The target was a eukaryotic 14-3-3 domain-containing protein.

Target sequence: MLASATKIDDLISKASKEQDFAQTAVFMAKAAESSERYDEMCKWVVALVNARLAEKKDLTEEQRNLLSVGYKHVVGYRRSSYRCFQHGEHKENDLIKSYKEVVKGEVMKICMEVLDVLQKKLIPNVQELAKAAEGSETESKHQESCIFYLKMVGDYYRYLAEVDSEAENAKNAEKYYVQGSDLAEKFLPSTHPIRLGLSLNLSVCYYEILKNQKKACELAKKAFDQAIAQLDALDENSYKDSTLIMQLLRDNLNLWTSRTEGEEEDEDVRVKDIE

Starting minibinder sequence: HPLTPGEREAQRRRITAYDKDVIGKLTKFIAKLQGKIAALGDSDPPFVQILIEIIQIARTIIFELEEEIARL

Predicted complex (target, then binder):
């Protein structure tokens, strides 16, 4: 640890006294991302969240993406390490087992921090904004953002469930994915990347965490079929993201049906989600 | 309770019809994107590359559906 967290916190505190802090935090989060300093990227993003909430504002789409990207990297490195220690050739080595427990603790800490930001700050704020805008066109934008956060809540409870055997984590992952899915069906078209990504990740949750292949396949197929039915109305801004997620749904369906048909499994082929 | 031979054939026909319908919709989507690429020409090379990538994804899905039909 060459740089102290106190020094980065001091830098953020100093910047927060200047005008246009939200713009500065976005700039600094991008600079941290470009330099591959993801832990500090997340500190800038959390400061950005607090500044936006102080103004009773939600994150912009760009700012939501910074939050997602920052924590994706921070937790992703640890999830990858955990899987390596759990499934690797040295998994029975006592030092490797202890190291796996250290990484588990890091995954849990990161997930709890993300869940705290989402559930105690972002979701209550955007739900209040959506309620105040009920019946207007602005409501739909707030609901889109709320759905994005509910998907993230599901994702991070799912990551907790990967390392922690508490049944509550799996139940919460399902609960918040379903809540987000219900809201997405009301406010987003079937081709919307957030709706498709939510359906993809919920289907992965059923397959990997809840051990319910039938429900996983049903969900993935339903999402794909609904998107195909509305494909000719797909928004140009979403072409790439939506078609990519549709392919991921097909990839998982193909993998899951090949395992049911008694074909030999390729242990290196992983179920695909989207962050 | 196992399907009769007639029920199995009806099921194969339903799956084939579904897969052909999906292939048709994806083919129409590809044609739309190809038209957009032609209209853009050299005016936006990064966006043209994105459209080419999307066409490749759609063609992969079509190939998988064609393979499924062939197996039926």
């Amino acid at each position: 640890m060459l740089a102290s967290a106190t020094k980065i916190d001091d830098l953020i505190s100093k910047a927060s006294k200047e005008q246009d802090f939200a713009q500065t935090a976005v700039f600094m989060a991008k600079a941290a991302e470009s330099s591959e300093r993801y832990d500090e990227m997340c500190k800038w993003v959390v400061a950005l969240v607090n500044a936006r909430l102080a103004e009773k504002k939600d994150l912009t789409e760009e700012q939501r993406n910074l939050l997602s990207v920052g924590y994706k990297h921070v937790v992703g490195y640890r999830r990858s390490s955990y899987r390596c220690f759990q499934h690797g050739e040295h998994k029975e080595n006592d030092l490797i087992k202890s190291y796996k427990e250290v990484v588990k603790g890091e995954v849990m800490k990161i997930c709890m921090e993300v869940l705290d930001v989402l559930q105690k700050k972002l979701i209550p704020n955007v739900q209040e904004l959506a309620k105040a805008a009920e019946g207007s066109e602005t409501e739909s934008k707030h609901q889109e953002s709320c759905i994005f956060y509910l998907k993230m809540v599901g994702d991070y409870y799912r990551y907790l469930a990967e390392v922690d055997s508490e049944a509550e984590n799996a139940k919460n992952a399902e609960k918040y994915y379903v809540q987000g899915s219900d809201l997405a069906e009301k406010f987003l078209p079937s081709t919307h990347p957030i709706r498709l990504g939510l359906s993809l990740n919920l289907s992965v949750c059923y397959y990997e965490i809840l051990k319910n292949q039938k429900k996983a396949c049903e969900l993935a197929k339903k999402a794909f079929d609904q998107a195909i039915a509305q494909l000719d109305a797909l928004d140009e801004n979403s072409y790439k993201d939506s078609t990519l997620i549709m392919q991921l749904l097909r990839d998982n369906l193909n993998l899951w049906t090949s395992r049911t048909e008694g074909e030999e499994e390729d242990e290196d082929v992983r179920v695909k989600d989207i962050e | 309770h196992p399907l009769t031979p007639g029920e199995r054939e009806a099921q194969r026909r339903r799956i084939t019809a579904y897969d052909k319908d999906v292939i048709g919709k994806l083919t129409k989507f590809i044609a739309k994107l190809q038209g957009k690429i032609a209209a853009l020409g050299d005016s936006d090379p990064p966006f043209v590359q994105i459209l080419i990538e999307i066409i490749q994804i759609a063609r992969t899905i079509i190939f998988e559906l064609e393979e499924e039909i062939a197996r039926l």

Every structure described here was predicted, and every statement about binding was inferred from those predictions rather than measured.

## Mutant 1: V22M

The V22M mutant was expected to bind less tightly than the starting design. In the binder's first helix, V22 rested against target F224 and I228. Methionine kept both contacts and also reached target D225, while binder K36 gained contact with target Y239 and binder I61 lost contact with target Q247. The longer side chain may have disturbed a fit that suited compact valine, which was retained.

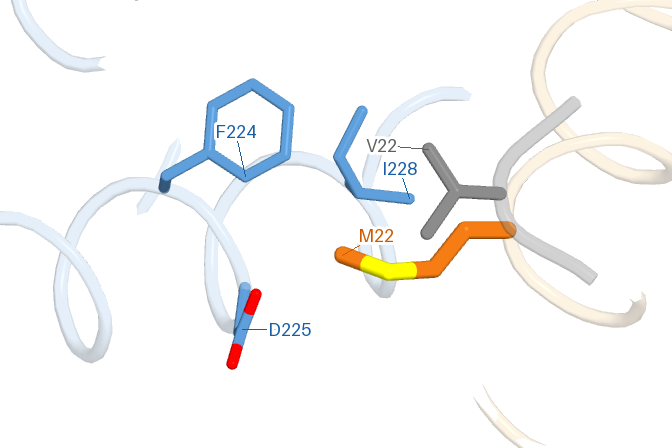
V22M beside target F224, D225 and I228, with the old side chain in gray, the new one in orange and target residues in blue. Here and below, any dashes link polar atoms that lie close in one sampled model; the description keeps to bonds found in a majority of the models.

## Mutant 2: A39E

After A39E, the binder was predicted to bind much as before. Neither alanine nor glutamate at this first-helix position made lasting contact with the target. Nearby binder K36 stopped packing against target E236, apparently at little cost. The edit was not kept.

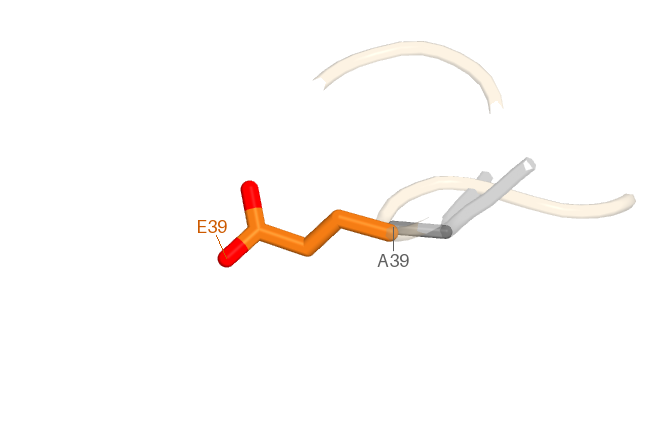
A39E, with no target residue near enough to be drawn.

## Mutant 3: F29M

With F29M, modelled binding came out far weaker than for the starting design. F29 projected from the first helix to meet target L231, L234, Y239 and T243, whereas the mutant could not be placed reliably on the target. This largely hydrophobic patch probably needed the broad, rigid ring, which flexible methionine could not replace. F29 stayed.

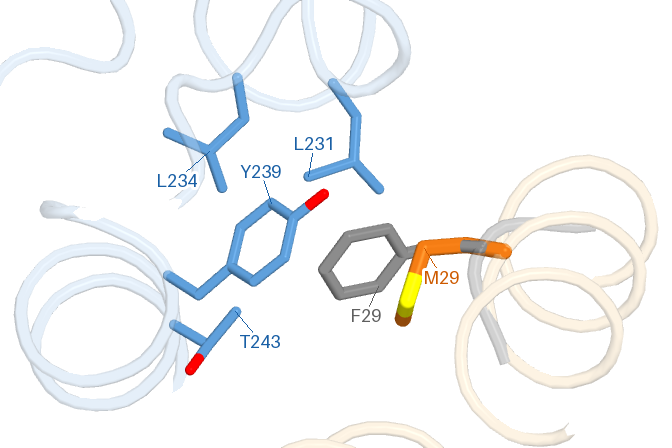
The F29M mutant laid onto the earlier design's pose, with target L231, L234, Y239 and T243.

## Mutant 4: Y18E

Judged against the starting design, the Y18E mutant's predicted hold was neither firmer nor looser. Y18, in the first helix, lay against target D225 and hydrogen-bonded to it. Glutamate instead formed a salt bridge with target K221, and another appeared between binder E68 and target R250. One set of polar contacts seemingly compensated for the other, and the edit was not adopted.

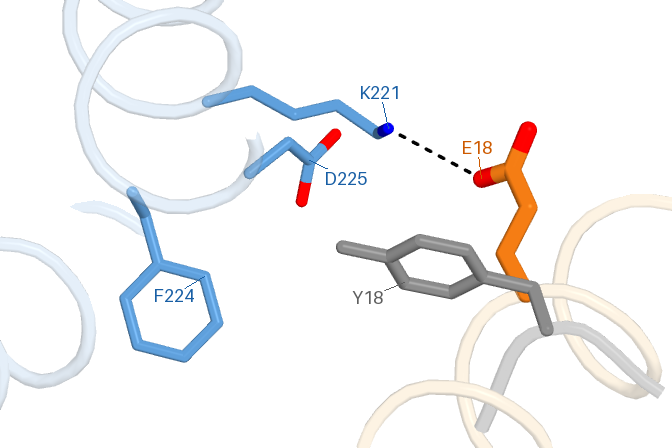
Y18E with target K221, F224 and D225.

## Mutant 5: Y18F

Weaker binding was computed for Y18F than for the starting design. Phenylalanine lacked the hydroxyl needed for tyrosine's hydrogen bond to target D225, and it made no steady contact of its own. Together with Y18E, this suggested that a polar group able to engage a charged neighbour mattered more here than the ring. Tyrosine remained.

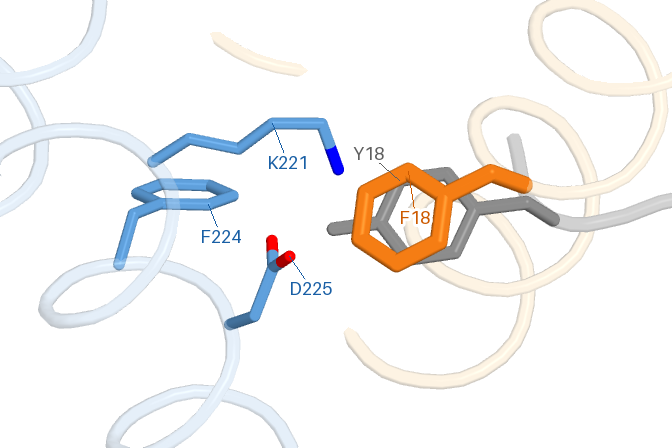
Y18F near target K221, F224 and D225.

## Mutant 6: I61S

The I61S mutant was expected to bind far less tightly than the starting design. I61, in the binder's second helix, packed against target F224 and Q247. With serine, no dependable bound arrangement emerged, plausibly because a small polar side chain left the target's aromatic ring poorly covered. The edit was discarded.

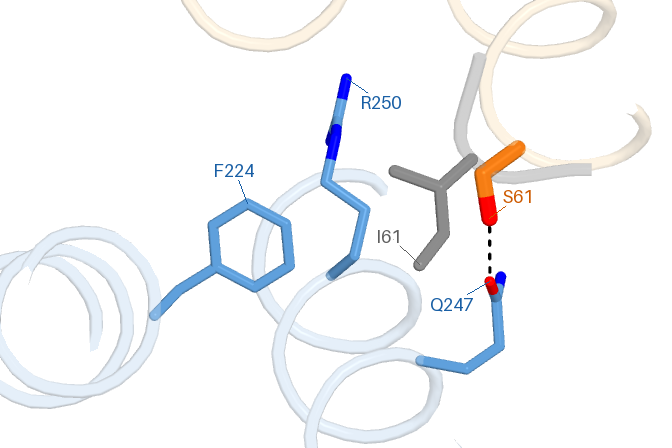
I61S with target F224, Q247 and R250.

## Mutant 7: K25F

After K25F, the binder was predicted to bind more loosely. K25 of the first helix had leaned on target I228, but the mutant's position on the target was uncertain, so its contacts offered no explanation. A rigid ring may have fitted less well than lysine, whose flexible chain can cover a hydrophobic neighbour while leaving its charge in water. Lysine was kept.

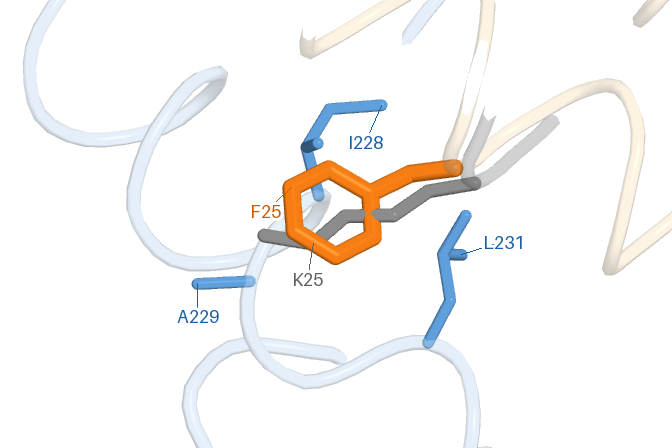
K25F beside target I228, A229 and L231.

## Mutant 8: K25R

With K25R, modelled binding came out about equal to that of the starting design. Arginine preserved the contact with target I228, consistent with a preference for a long, flexible, positively charged side chain. It brought no clear advantage and was not carried forward.

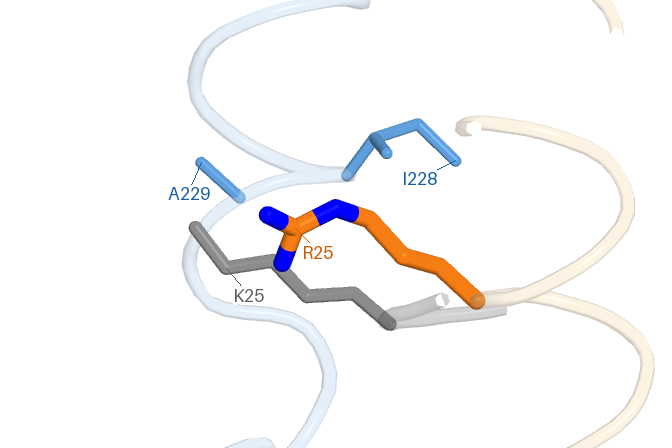
K25R beside target I228 and A229.

## Mutant 9: I61N

Against the starting design, the I61N mutant's predicted hold was far looser. Where isoleucine had contacted target F224 and Q247, asparagine left the binder without a well-defined placement. Because asparagine is closer to isoleucine in size than serine is, the two results pointed to lost hydrophobicity as a shared cause. I61 was retained.

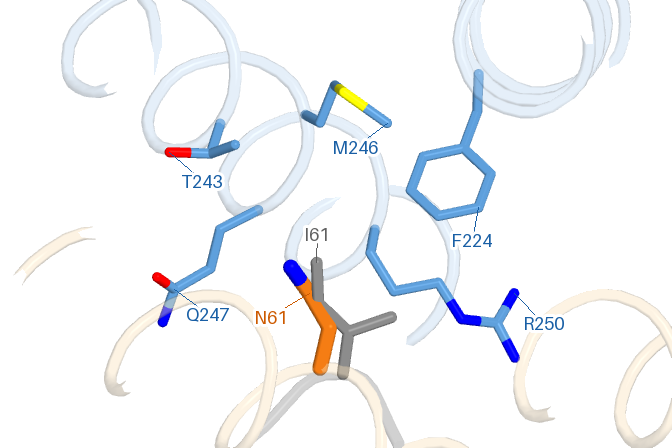
I61N among target F224, T243, M246, Q247 and R250.

## Mutant 10: V22Q

For V22Q, computed binding was weaker than for the starting design. Glutamine maintained valine's contacts with target F224 and I228 and added a hydrogen bond to target D225. Binder K36 also reached target Y239, and binder E68 paired with target R250. These gains did not explain the decline, but both glutamine and methionine may have been too long for the site. The edit was dropped.

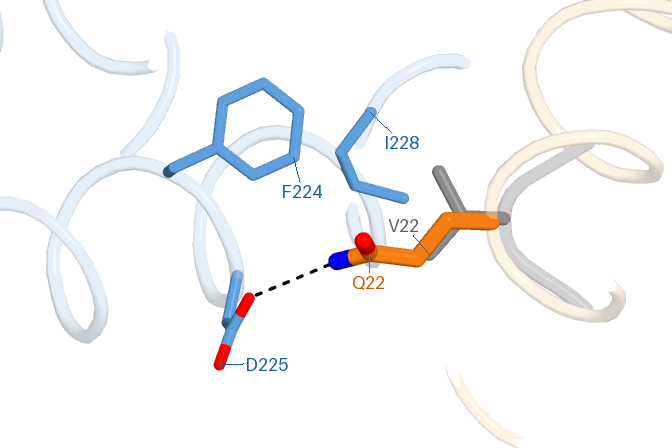
V22Q with target F224, D225 and I228.

## Mutant 11: L65F

The L65F mutant was expected to bind far more tightly than the starting design. L65, in the second helix, only grazed target R250, whereas phenylalanine packed against both R250 and target F224. The ring probably extended the hydrophobic cluster that binder V22 and I61 formed around F224, while offering a flat face to the arginine. This mutant became the best design so far.

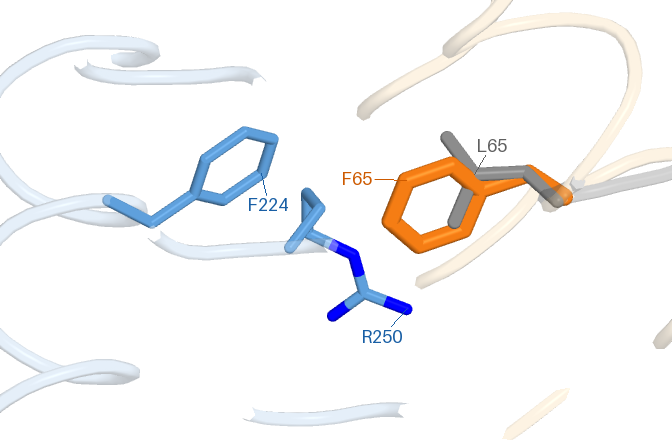
L65F with target F224 and R250.

## Mutant 12: T4S

After T4S was added to the L65F design, predicted binding stayed about the same. The position lay in a loop near the binder's N terminus, where neither threonine nor serine engaged the target consistently, so losing a methyl group presumably mattered little. The edit was not kept.

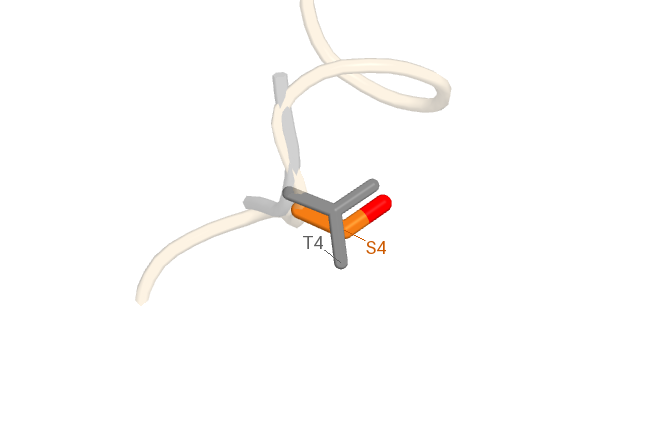
T4S, with no target residue close enough to show.

## Mutant 13: K36Y

With K36Y, modelled binding came out far weaker than for the best design so far. K36, late in the first helix, lay against target E236 and formed a salt bridge with it, while tyrosine merely brushed target Y239. Binder I50 and I57 also lost their contacts with target K240 and Q247, respectively. Binder Y18 gained contact with target K221, and binder E64 a hydrogen bond to Q247, but these apparently could not offset the lost charge pair and packing. K36 stayed.

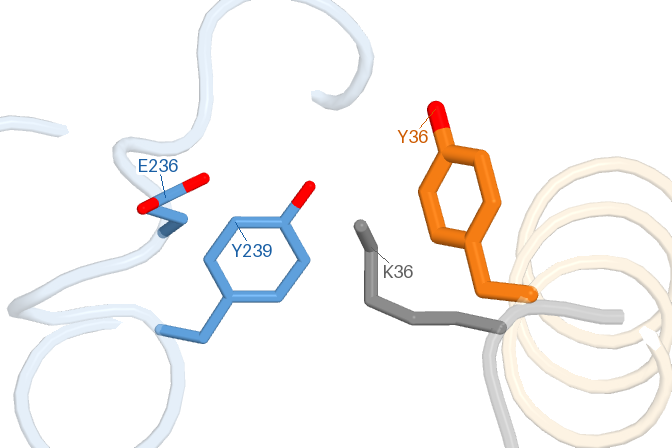
K36Y near target E236 and Y239.

## Mutant 14: E64S

Judged against the best design so far, the E64S mutant's predicted hold was firmer. E64, in the second helix, formed a salt bridge with target R250 and a hydrogen bond to target N254, but sat near the like charge of target D251. Serine hydrogen-bonded to both partners, with a further bond from its backbone to R250. Binder I57 and I61 gained contacts with target L244 and M246, respectively, and binder E68 formed a salt bridge with R250. Relieving repulsion while preserving hydrogen bonds probably helped, and E64S was carried forward with L65F.

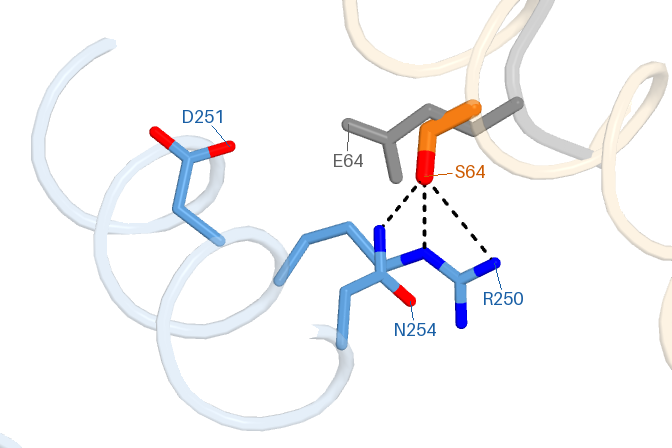
E64S with target R250, D251 and N254.

## Mutant 15: F47S

Essentially unaltered binding was computed for F47S relative to the E64S/L65F design. F47, in the second helix, only skimmed target E236, and serine made no lasting contact. Binder L51 lost contact with target Y239 without evident penalty. The ring appeared dispensable in this design, but the edit was not adopted.

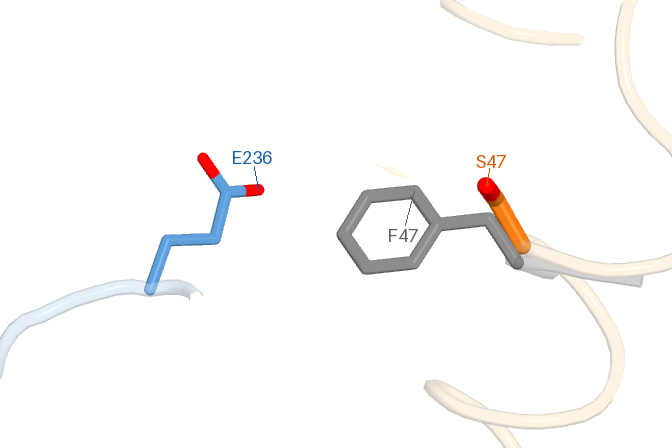
F47S near target E236.

## Mutant 16: I54T

The I54T mutant was expected to bind more tightly than the best design so far. I54, in the second helix, contacted target Y239, K240 and T243. Threonine kept these contacts and added a hydrogen bond to the K240 backbone. Binder F47 and E53 gained packing against Y239 and K240, respectively, while binder K36 lost its packing against target E236. Threonine probably suited the site by combining isoleucine's branched shape with a hydroxyl, and the edit was kept.

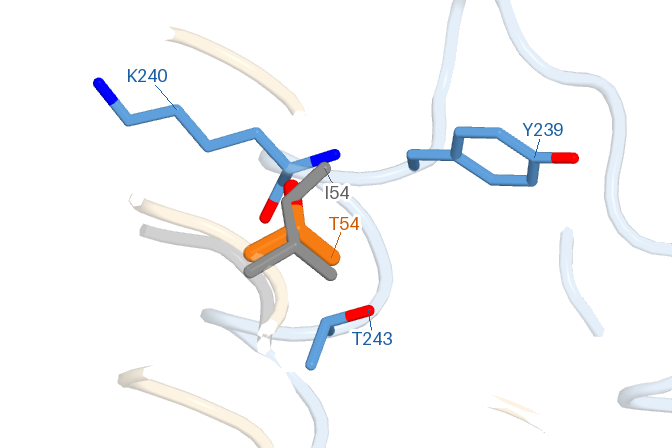
I54T with target Y239, K240 and T243.

## What the target wants from a binder

The best design overall was I54T/E64S/L65F, which was predicted to bind far more tightly than the starting design.

Final sequence: HPLTPGEREAQRRRITAYDKDVIGKLTKFIAKLQGKIAALGDSDPPFVQILIETIQIARTIIFSFEEEIARL

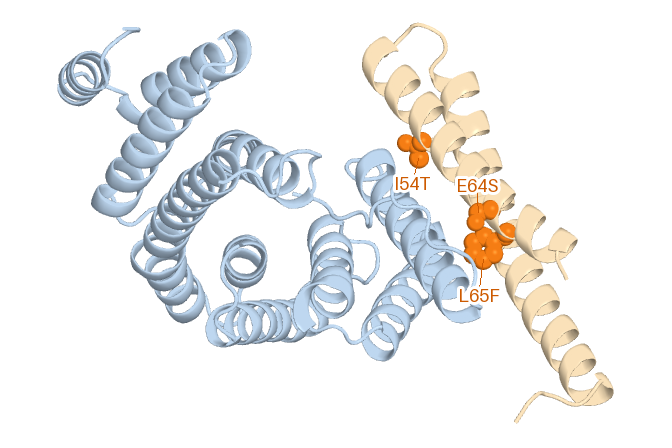
The final complex, with the target in pale blue, the binder in pale orange and the I54T/E64S/L65F side chains as orange spheres.

The predictions favoured a hydrophobic core spanning both binder helices. Compact V22, aliphatic I61 and aromatic F65 gathered around target F224, while aromatic F29 covered target L231, L234 and Y239. Around this core, they favoured polar groups matched to their neighbours: a positive charge at binder position 36 for target E236, threonine at 54 for the backbone of target K240, and a small neutral hydrogen-bonding residue at 64 for target R250 and N254. Binder position 18 accepted tyrosine or glutamate, and position 25 lysine or arginine, while the edits at 4, 39 and 47 made little difference.

The predictions disfavoured longer side chains at binder position 22, phenylalanine at 18 or 25, and a negative charge at 64 beside target D251. The largest predicted losses came from methionine at 29, tyrosine at 36 and polar residues at 61.